The starting design is a 123-residue nanobody directed at the UPF0235 protein DD637_06395 from the PVC group of bacteria. The target sequence shown may be just one domain of that protein.

Target: MADWLAETPEGVVVAVKARPRSSRAGLDGFFDGAVKVRVRCAPVDGKANKELVETLADAFGLPKSAVVFVSGETSKTKRLLLRGVSAARVRSVVGC

Starting design: QVQLVESGGGLVQAGGSLRLSCAASGSIVKFDAMGWYRQAPGKERELVAAITRRGFANYADSVKGRFTISRDNAKNTVYLQMNSLKPEDTAVYYCNFFNVDDDSDGLYVSMYWGKGTPVTVSS

Modelled complex:
Amino acid sequence: MADWLAETPEGVVVAVKARPRSSRAGLDGFFDGAVKVRVRCAPVDGKANKELVETLADAFGLPKSAVVFVSGETSKTKRLLLRGVSAARVRSVVGC
Amino acid sequence: QVQLVESGGGLVQAGGSLRLSCAASGSIVKFDAMGWYRQAPGKERELVAAITRRGFANYADSVKGRFTISRDNAKNTVYLQMNSLKPEDTAVYYCNFFNVDDDSDGLYVSMYWGKGTPVTVSS
């Protein structure tokens, strides 16, 4: 099984690495065991994480409330639950 | 094993307040995330709020500004302060605790659910 993705009855937990200070927000592929995500905000606590939630929600077509931090909000690798999506949908969107 | 027990639900008039609590019983387990979900009759269970160990909180748009989630890590307890309650908030509220274990074999999630506490908001 992939070490970046875990299925649960509520959705899929994913490992994510953010790239702050980017010129655009969006998914930035998959690298080194995590989904890479660009955000525009500086890596100031809270602001980049809020934009990360919004960016993931937009990329998967989910409401913001369906993207939930589980752990790692101050770490390089973050874990978030994507509610209401299948593992197949997640792999398709990420391109992996 | 781990059991979650909710309390604090009940009947309240619109505009009123309730405080829900949920504790993990008889276990020394650290949890990555704690949260509250709700389910009204005939509807799917929806997230209300969730909070990480370090205090990063997510809220449903419908409750933002009215509900506040908090947690006490030493007691393995999560709280939901519900203010300015509306009839639309009527539901069974469930607490939910997560662990994400990341070892050499992969990413593992353990989820625990409470049995639910009913909240009724009358007009």

Every structure and binding outcome described here comes from computation, not from measurement. Residues are numbered sequentially along each chain, without an antibody numbering scheme.

The nanobody sits across the target's strands, with Asp32 and Ala33 of CDR1 and Phe98 and Val100 of CDR3 gathered around target Val70. In CDR2, Thr52 and Phe56 lie against target Phe69 and Glu73, and Asn58 hydrogen bonds to the backbone of target Val67. Further along CDR3, Asp102 forms a salt bridge with target Arg79, while Leu107, Val109 and Met111 cover the target's N-terminal region. Framework residues Leu47 and Trp113 touch target Arg83 and Glu10, respectively. Each mutant is built from, and compared with, the best design so far, called the working design.

What happens when CDR3 receives the substitutions L107I and M111S?

Result: Predicted binding is reduced. Leu107 rests against target Leu5, Ala6, Val13 and Arg79, whereas isoleucine, which branches closer to the backbone, picks up Trp4 but lets go of Val13. Ser111 hydrogen bonds to target Glu10 but gives up methionine's packing against that residue and Thr8. Binder Val100 also loses target Arg79. The loss of nonpolar contact may outweigh the new bond, though either substitution could be responsible.

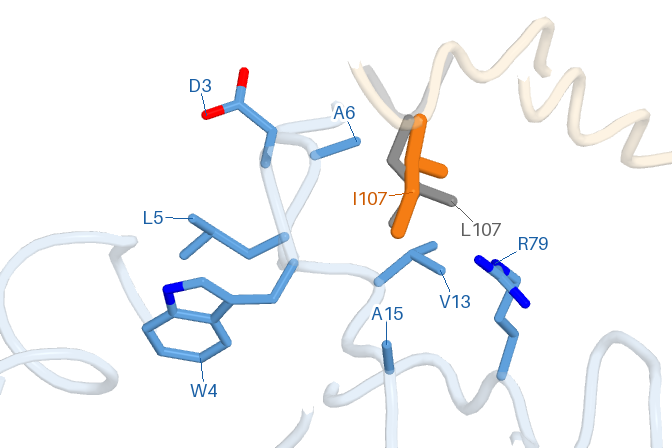
L107I near target Leu5, Ala6, Val13 and Arg79, with the old side chain gray, the new one orange and target residues blue. Throughout, dashed lines are the polar contacts of just the one model drawn; the text goes by what most predictions agree on, which may be fewer bonds.

How does the design fare with T52R in CDR2 and D102N in CDR3?

Result: This mutant scores below the working design, and no reliable binding arrangement emerges. Thr52 fits against target Phe69 and hydrogen bonds to Glu73, in a space that may be too tight for arginine. Asparagine at 102 keeps the size of aspartate but lacks the charge for the salt bridge to target Arg79. Either change could account for the drop.

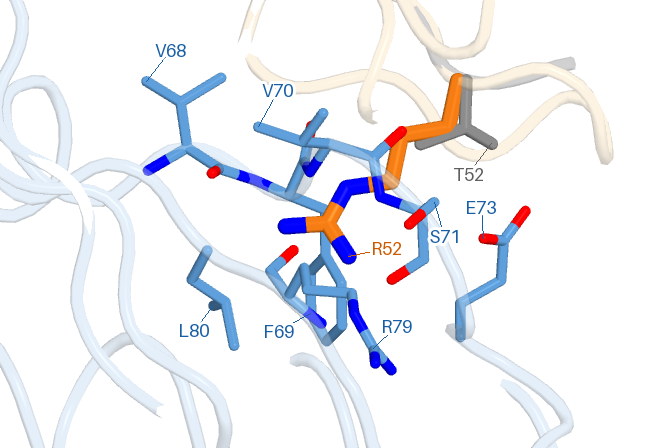
T52R laid onto the working design's pose, near target Phe69, Val70 and Glu73.

What does N58Q do in CDR2?

Result: It is expected to enhance affinity. Asn58 bonds to the backbone of target Val67. Glutamine, longer by a methylene group, keeps that bond, reaches the backbone of Phe69 too, and lies against Val68. Its amide seems better placed to satisfy this strand's exposed backbone. In the framework, Leu47 moves from target Arg83 to Ser65, and Asp61 gains a salt bridge with target Lys64. N58Q joins the working design.

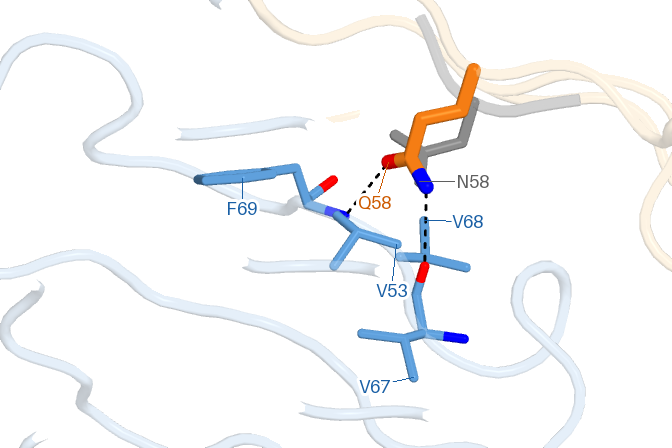
N58Q beside target Val67, Val68 and Phe69.

What follows from making F98S and D105Y together in CDR3?

Result: Predicted binding is greatly reduced, and the model cannot place the nanobody with confidence. Phe98 covers target Val70 and Leu81, a hydrophobic patch that a small, polar serine would leave poorly filled. Asp105 only grazes target Met1. That makes F98S the likelier cause, although the bulky tyrosine could also interfere.

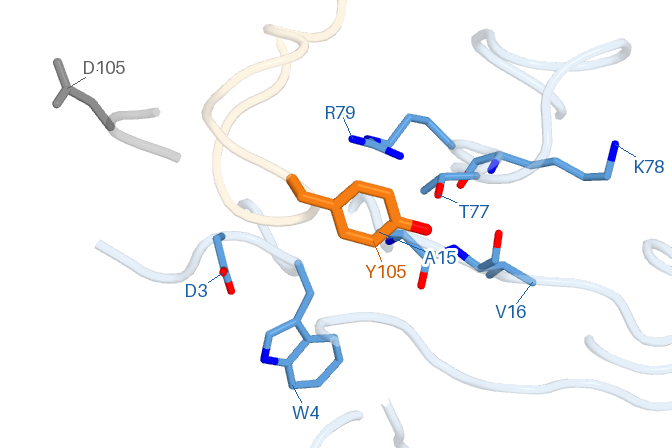
D105Y laid onto the working design's pose, near target Asp3, Trp4 and Arg79.

How does CDR1 respond to D32F?

Result: The mutant scores far below the working design. Asp32 sits against target Val70 and Ser71; phenylalanine instead contacts Phe69 and Val70, and the whole nanobody shifts. Binder Ala33 loses target Val70, and the framework loses its contacts with target Ser65 and Arg83. New contacts, including a salt bridge from binder Arg54 to target Glu73, do not compensate. The ring is probably too large for the original arrangement.

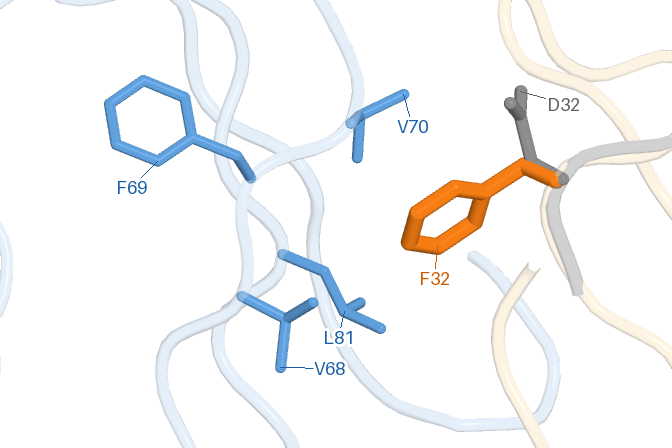
D32F near target Phe69 and Val70, with the earlier binder laid onto the new pose.

What is the effect of R54L and Q58L, both in CDR2?

Result: The pair is expected to reduce affinity sharply, and the bound position becomes uncertain. Arg54 bonds to target Glu73 through its backbone, which leucine could in principle still do. Gln58 needs its side-chain amide to bond to the backbone of target Val67 and Phe69, and leucine has no equivalent. This points toward Q58L without isolating it.

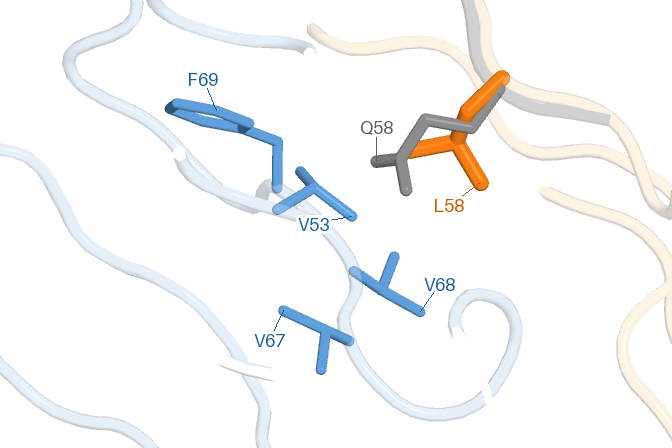
Q58L laid onto the working design's pose, beside target Val67, Val68 and Phe69.

What comes of pairing T52S in CDR2 with V100I in CDR3?

Result: Predicted binding is essentially unchanged. Ser52 keeps the hydrogen bond to target Glu73 but, lacking threonine's methyl group, no longer packs against it or Phe69. Ile100 holds target Val70 but loses Arg79. Binder Ala33 gains a backbone hydrogen bond with target Val70, while the contact of Phe56 with target Glu73 and the salt bridge of Asp61 to target Lys64 disappear. Gains and losses may cancel, and neither substitution is kept.

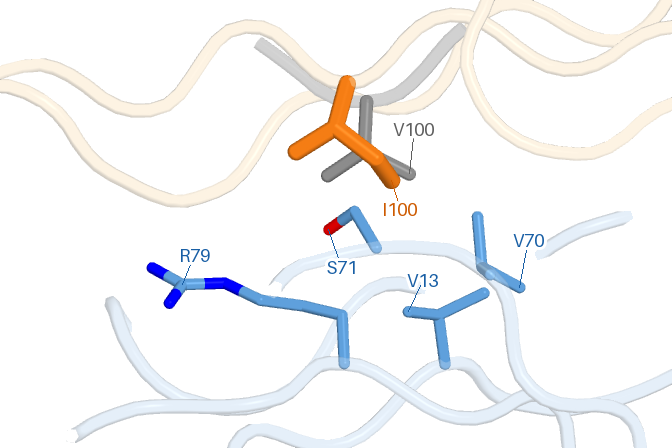
V100I among target Val13, Val70, Ser71 and Arg79.

How does F56D in CDR2 compare?

Result: It scores far below the working design, with no dependable model of the complex. The Phe56 ring lies among target Asn49, Phe69 and Glu73. Aspartate removes that broad surface and brings a negative charge close to Glu73, and both effects probably hurt.

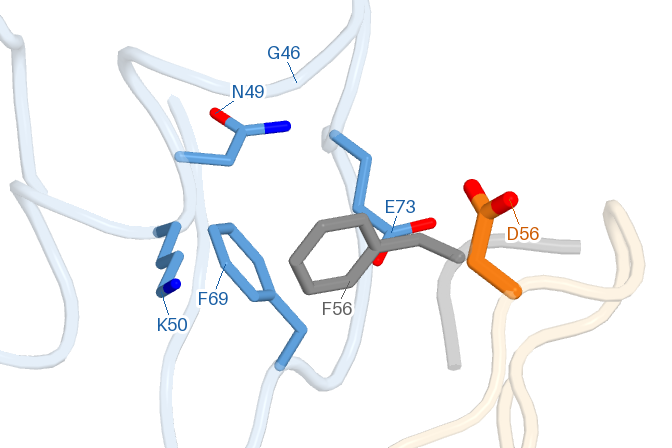
F56D near target Asn49, Lys50, Phe69 and Glu73.

What does V100I in CDR3 do on its own?

Result: Predicted binding is improved. Like valine, Ile100 contacts both target Val70 and Arg79, and its extra carbon may fill the space between them more fully. The backbone hydrogen bond from binder Ala33 to target Val70 appears again. Since the same substitution brings no gain alongside T52S, serine at 52 seems to carry a cost. V100I is carried forward.

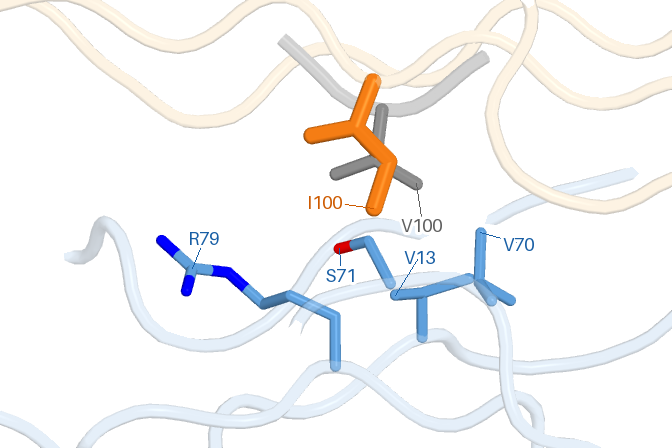
V100I with target Val13, Val70, Ser71 and Arg79.

What happens when CDR2 carries R54G and F56Y?

Result: The mutant scores about level with the working design. Arg54 by now contacts target Thr74 as well as bonding to Glu73, whereas glycine only brushes Glu73. Tyr56 retains target Asn49, Phe69 and Glu73 but loses phenylalanine's contacts with Gly46 and Lys50. The backbone bond of binder Ala33 also goes. These contacts appear dispensable, at least in this combination, but the pair offers no gain and is set aside.

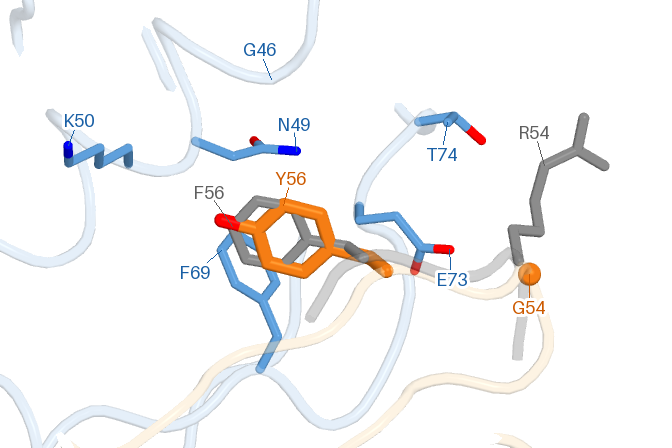
F56Y and R54G near target Asn49, Phe69, Glu73 and Thr74.

How do D32P in CDR1 and T52V in CDR2 affect the design?

Result: A large loss of affinity is predicted, and the model finds no convincing way to seat the binder. Proline restricts the backbone where Asp32 meets target Val70 and Ser71. Valine resembles threonine in shape but lacks the hydroxyl that bonds to target Glu73. Both are plausible causes, and this mutant cannot separate them.

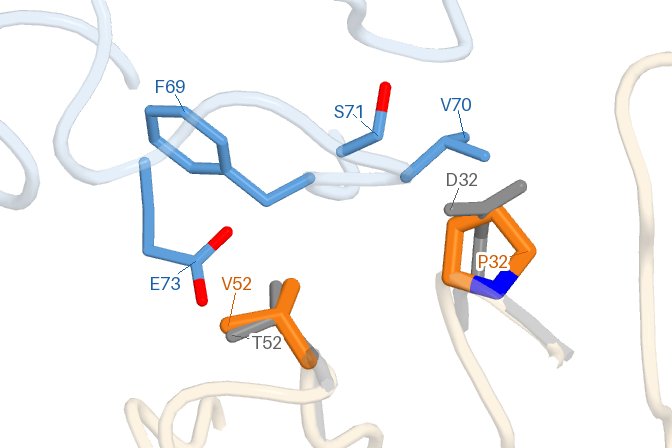
T52V and D32P laid onto the working design's pose, near target Phe69, Val70, Ser71 and Glu73.

What is the outcome of F98I with L107F in CDR3?

Result: Together they are expected to enhance affinity. Leu107 at this stage touches target Asp3 through Ala6 and Arg79; phenylalanine keeps all of these and reaches Val13 too. Ile98 stays on target Val70 but releases Leu81, which binder Met111 takes up as it leaves target Pro9. The hydrogen bonds from binder Ala33 to target Val70 and from Arg54 to target Thr74 are lost. Better hydrophobic packing may explain the gain, though neither substitution can be credited alone. Both enter the working design.

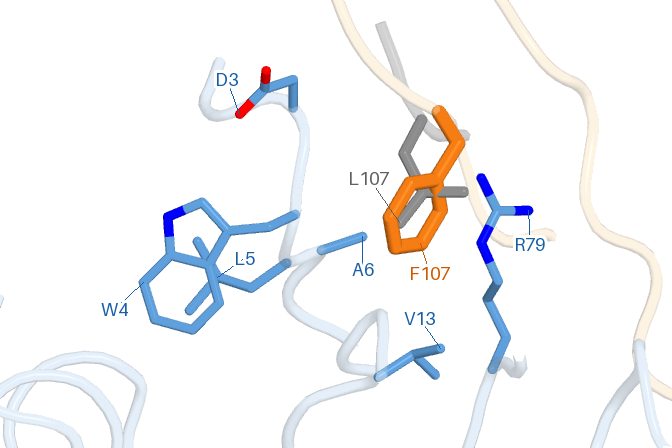
L107F among target Trp4, Leu5, Ala6, Val13 and Arg79.

Where does F107M in CDR3 leave the design?

Result: Predicted binding stays about the same. Methionine covers target Trp4, Leu5, Ala6, Val13 and Arg79 as phenylalanine does, missing only Asp3. The site seems to need a sizeable hydrophobic group that reaches across it, with or without a ring. Phe107 stays.

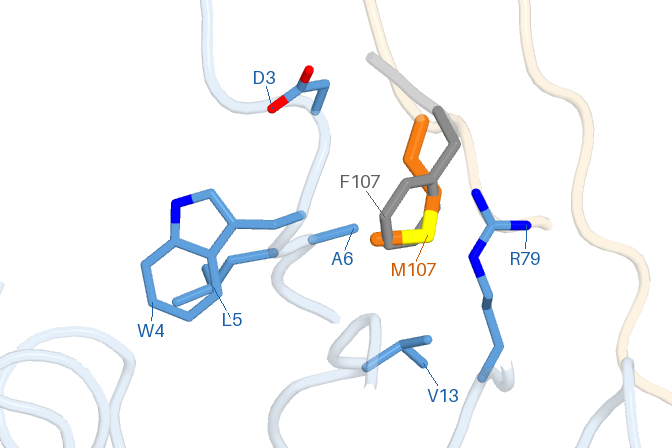
F107M among target Trp4, Leu5, Ala6, Val13 and Arg79.

What does D105E in CDR3 do?

Result: No appreciable change in affinity is expected. Asp105 only skims target Met1, Ala2 and Asp3, and glutamate likewise skims Met1 and Asp3. With the same charge and no firm partner, the extra length probably has little to act on. Aspartate is retained.

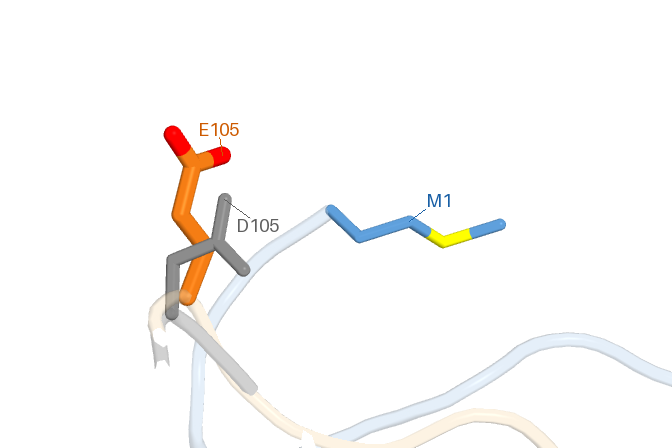
D105E near target Met1.

How does the design respond to G55K in CDR2?

Result: This mutant scores much like the working design. Both glycine and lysine make only glancing contact with target Glu73. Although a positive charge might seem to suit that acidic neighbor, no salt bridge forms in the model, and Gly55 remains.

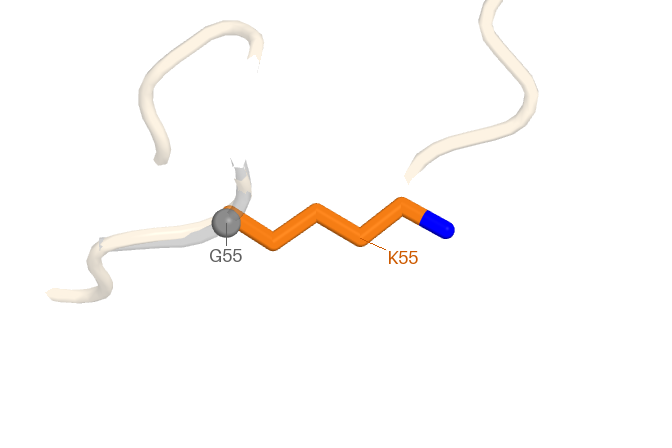
G55K, with no target residue close enough to be drawn.

What is the effect of F56Y alone in CDR2?

Result: Predicted binding is again about unchanged. Tyrosine keeps the ring against target Asn49, Phe69 and Glu73 while losing Lys50. Binder Gln58 gains packing with target Phe69, and Arg54 loses its backbone bond to target Glu73. Set beside F56D, this suggests that the ring matters and an added hydroxyl does little. Phe56 is kept.

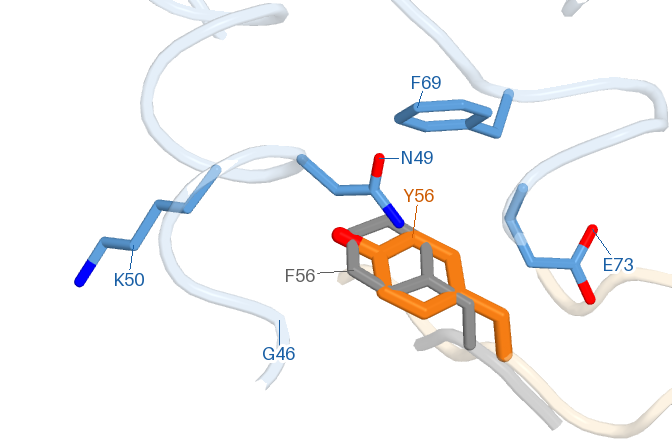
F56Y near target Asn49, Lys50, Phe69 and Glu73.

How does D32E in CDR1 fare?

Result: It is expected to reduce affinity greatly. Glutamate loses the contacts of Asp32 with target Val70 and Ser71 and merely grazes Val44, while binder Arg54 loses its backbone bond to target Glu73. The charge is the same, so length is the likely problem. As with D32F, a larger side chain seems not to fit.

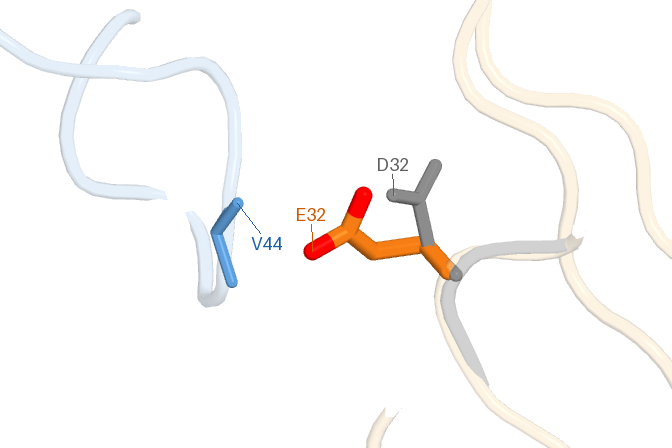
D32E near target Val44, with the earlier binder laid onto the new pose.

What happens with Y108F in CDR3?

Result: The mutant and the working design score about equally. Neither tyrosine nor phenylalanine makes lasting contact with the target here, so removing the hydroxyl presumably leaves the interface undisturbed. Tyr108 stays.

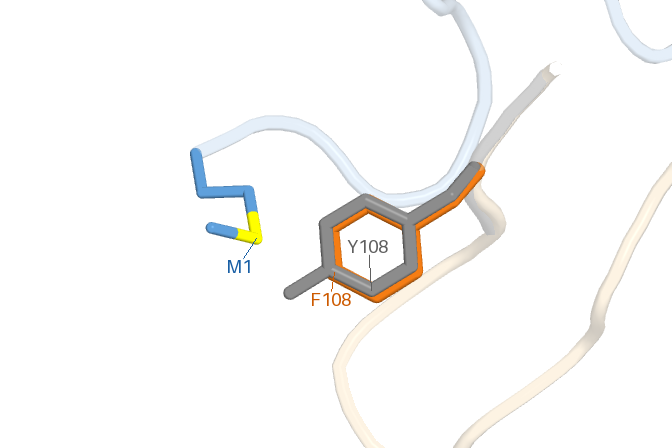
Y108F shown with target Met1.

What do I100D and G106P do to CDR3?

Result: Predicted binding falls steeply, and no trustworthy complex is obtained. Ile100 lies between target Val70 and Arg79. Aspartate might seem a partner for the arginine, but it would also press a charge against the valine. Gly106 has only faint contact with target Met1 through Asp3, yet proline there could distort the loop just before Phe107. Either substitution may be responsible.

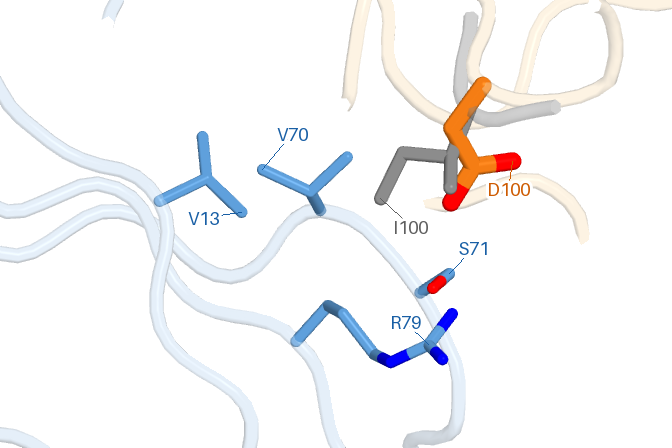
I100D laid onto the working design's pose, near target Val13, Val70 and Arg79.

The best design overall carries N58Q, F98I, V100I and L107F. It scores far above the starting design, and its interface is modelled with confidence.

Final design: QVQLVESGGGLVQAGGSLRLSCAASGSIVKFDAMGWYRQAPGKERELVAAITRRGFAQYADSVKGRFTISRDNAKNTVYLQMNSLKPEDTAVYYCNFINIDDDSDGFYVSMYWGKGTPVTVSS

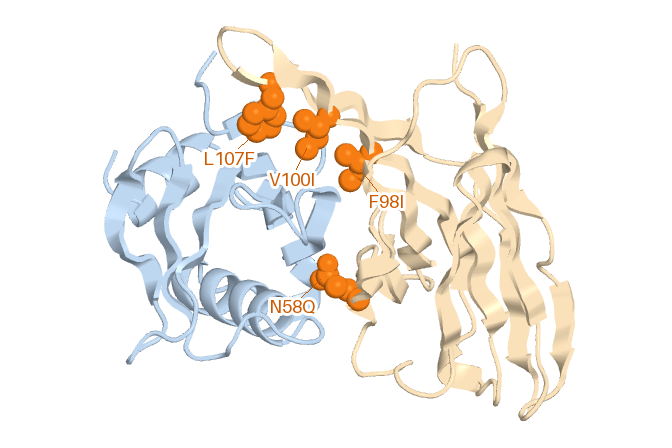
The whole final complex, with the target pale blue, the binder pale orange and side chains that differ from the start as orange spheres.

The predictions favor a binder that surrounds target Val70 with closely fitting side chains: isoleucine at 100, a hydrophobic residue at 98, and Ala33 and the short Asp32 alongside. In CDR2, they favor glutamine at 58 to bond with the backbone of target Val67 and Phe69, an aromatic ring at 56 against target Phe69, and threonine at 52 to pack there while bonding to target Glu73. Phenylalanine or methionine at 107 suits the patch around target Leu5, Ala6 and Val13, with Val109 and Met111 extending the coverage. Salt bridges from Asp102 to target Arg79 and from Asp61 to target Lys64 complete the interface, though neither is tested alone. Positions 55, 105 and 108 accept the single substitutions tried, without predicted benefit.

The clearest things to avoid are a larger side chain at 32 and aspartate in place of the ring at 56. On the weaker evidence of paired substitutions, the predictions also disfavor polar or charged residues at 98 and 100, losing the amide at 58, bulk or a missing hydroxyl at 52, and proline at 32 or 106.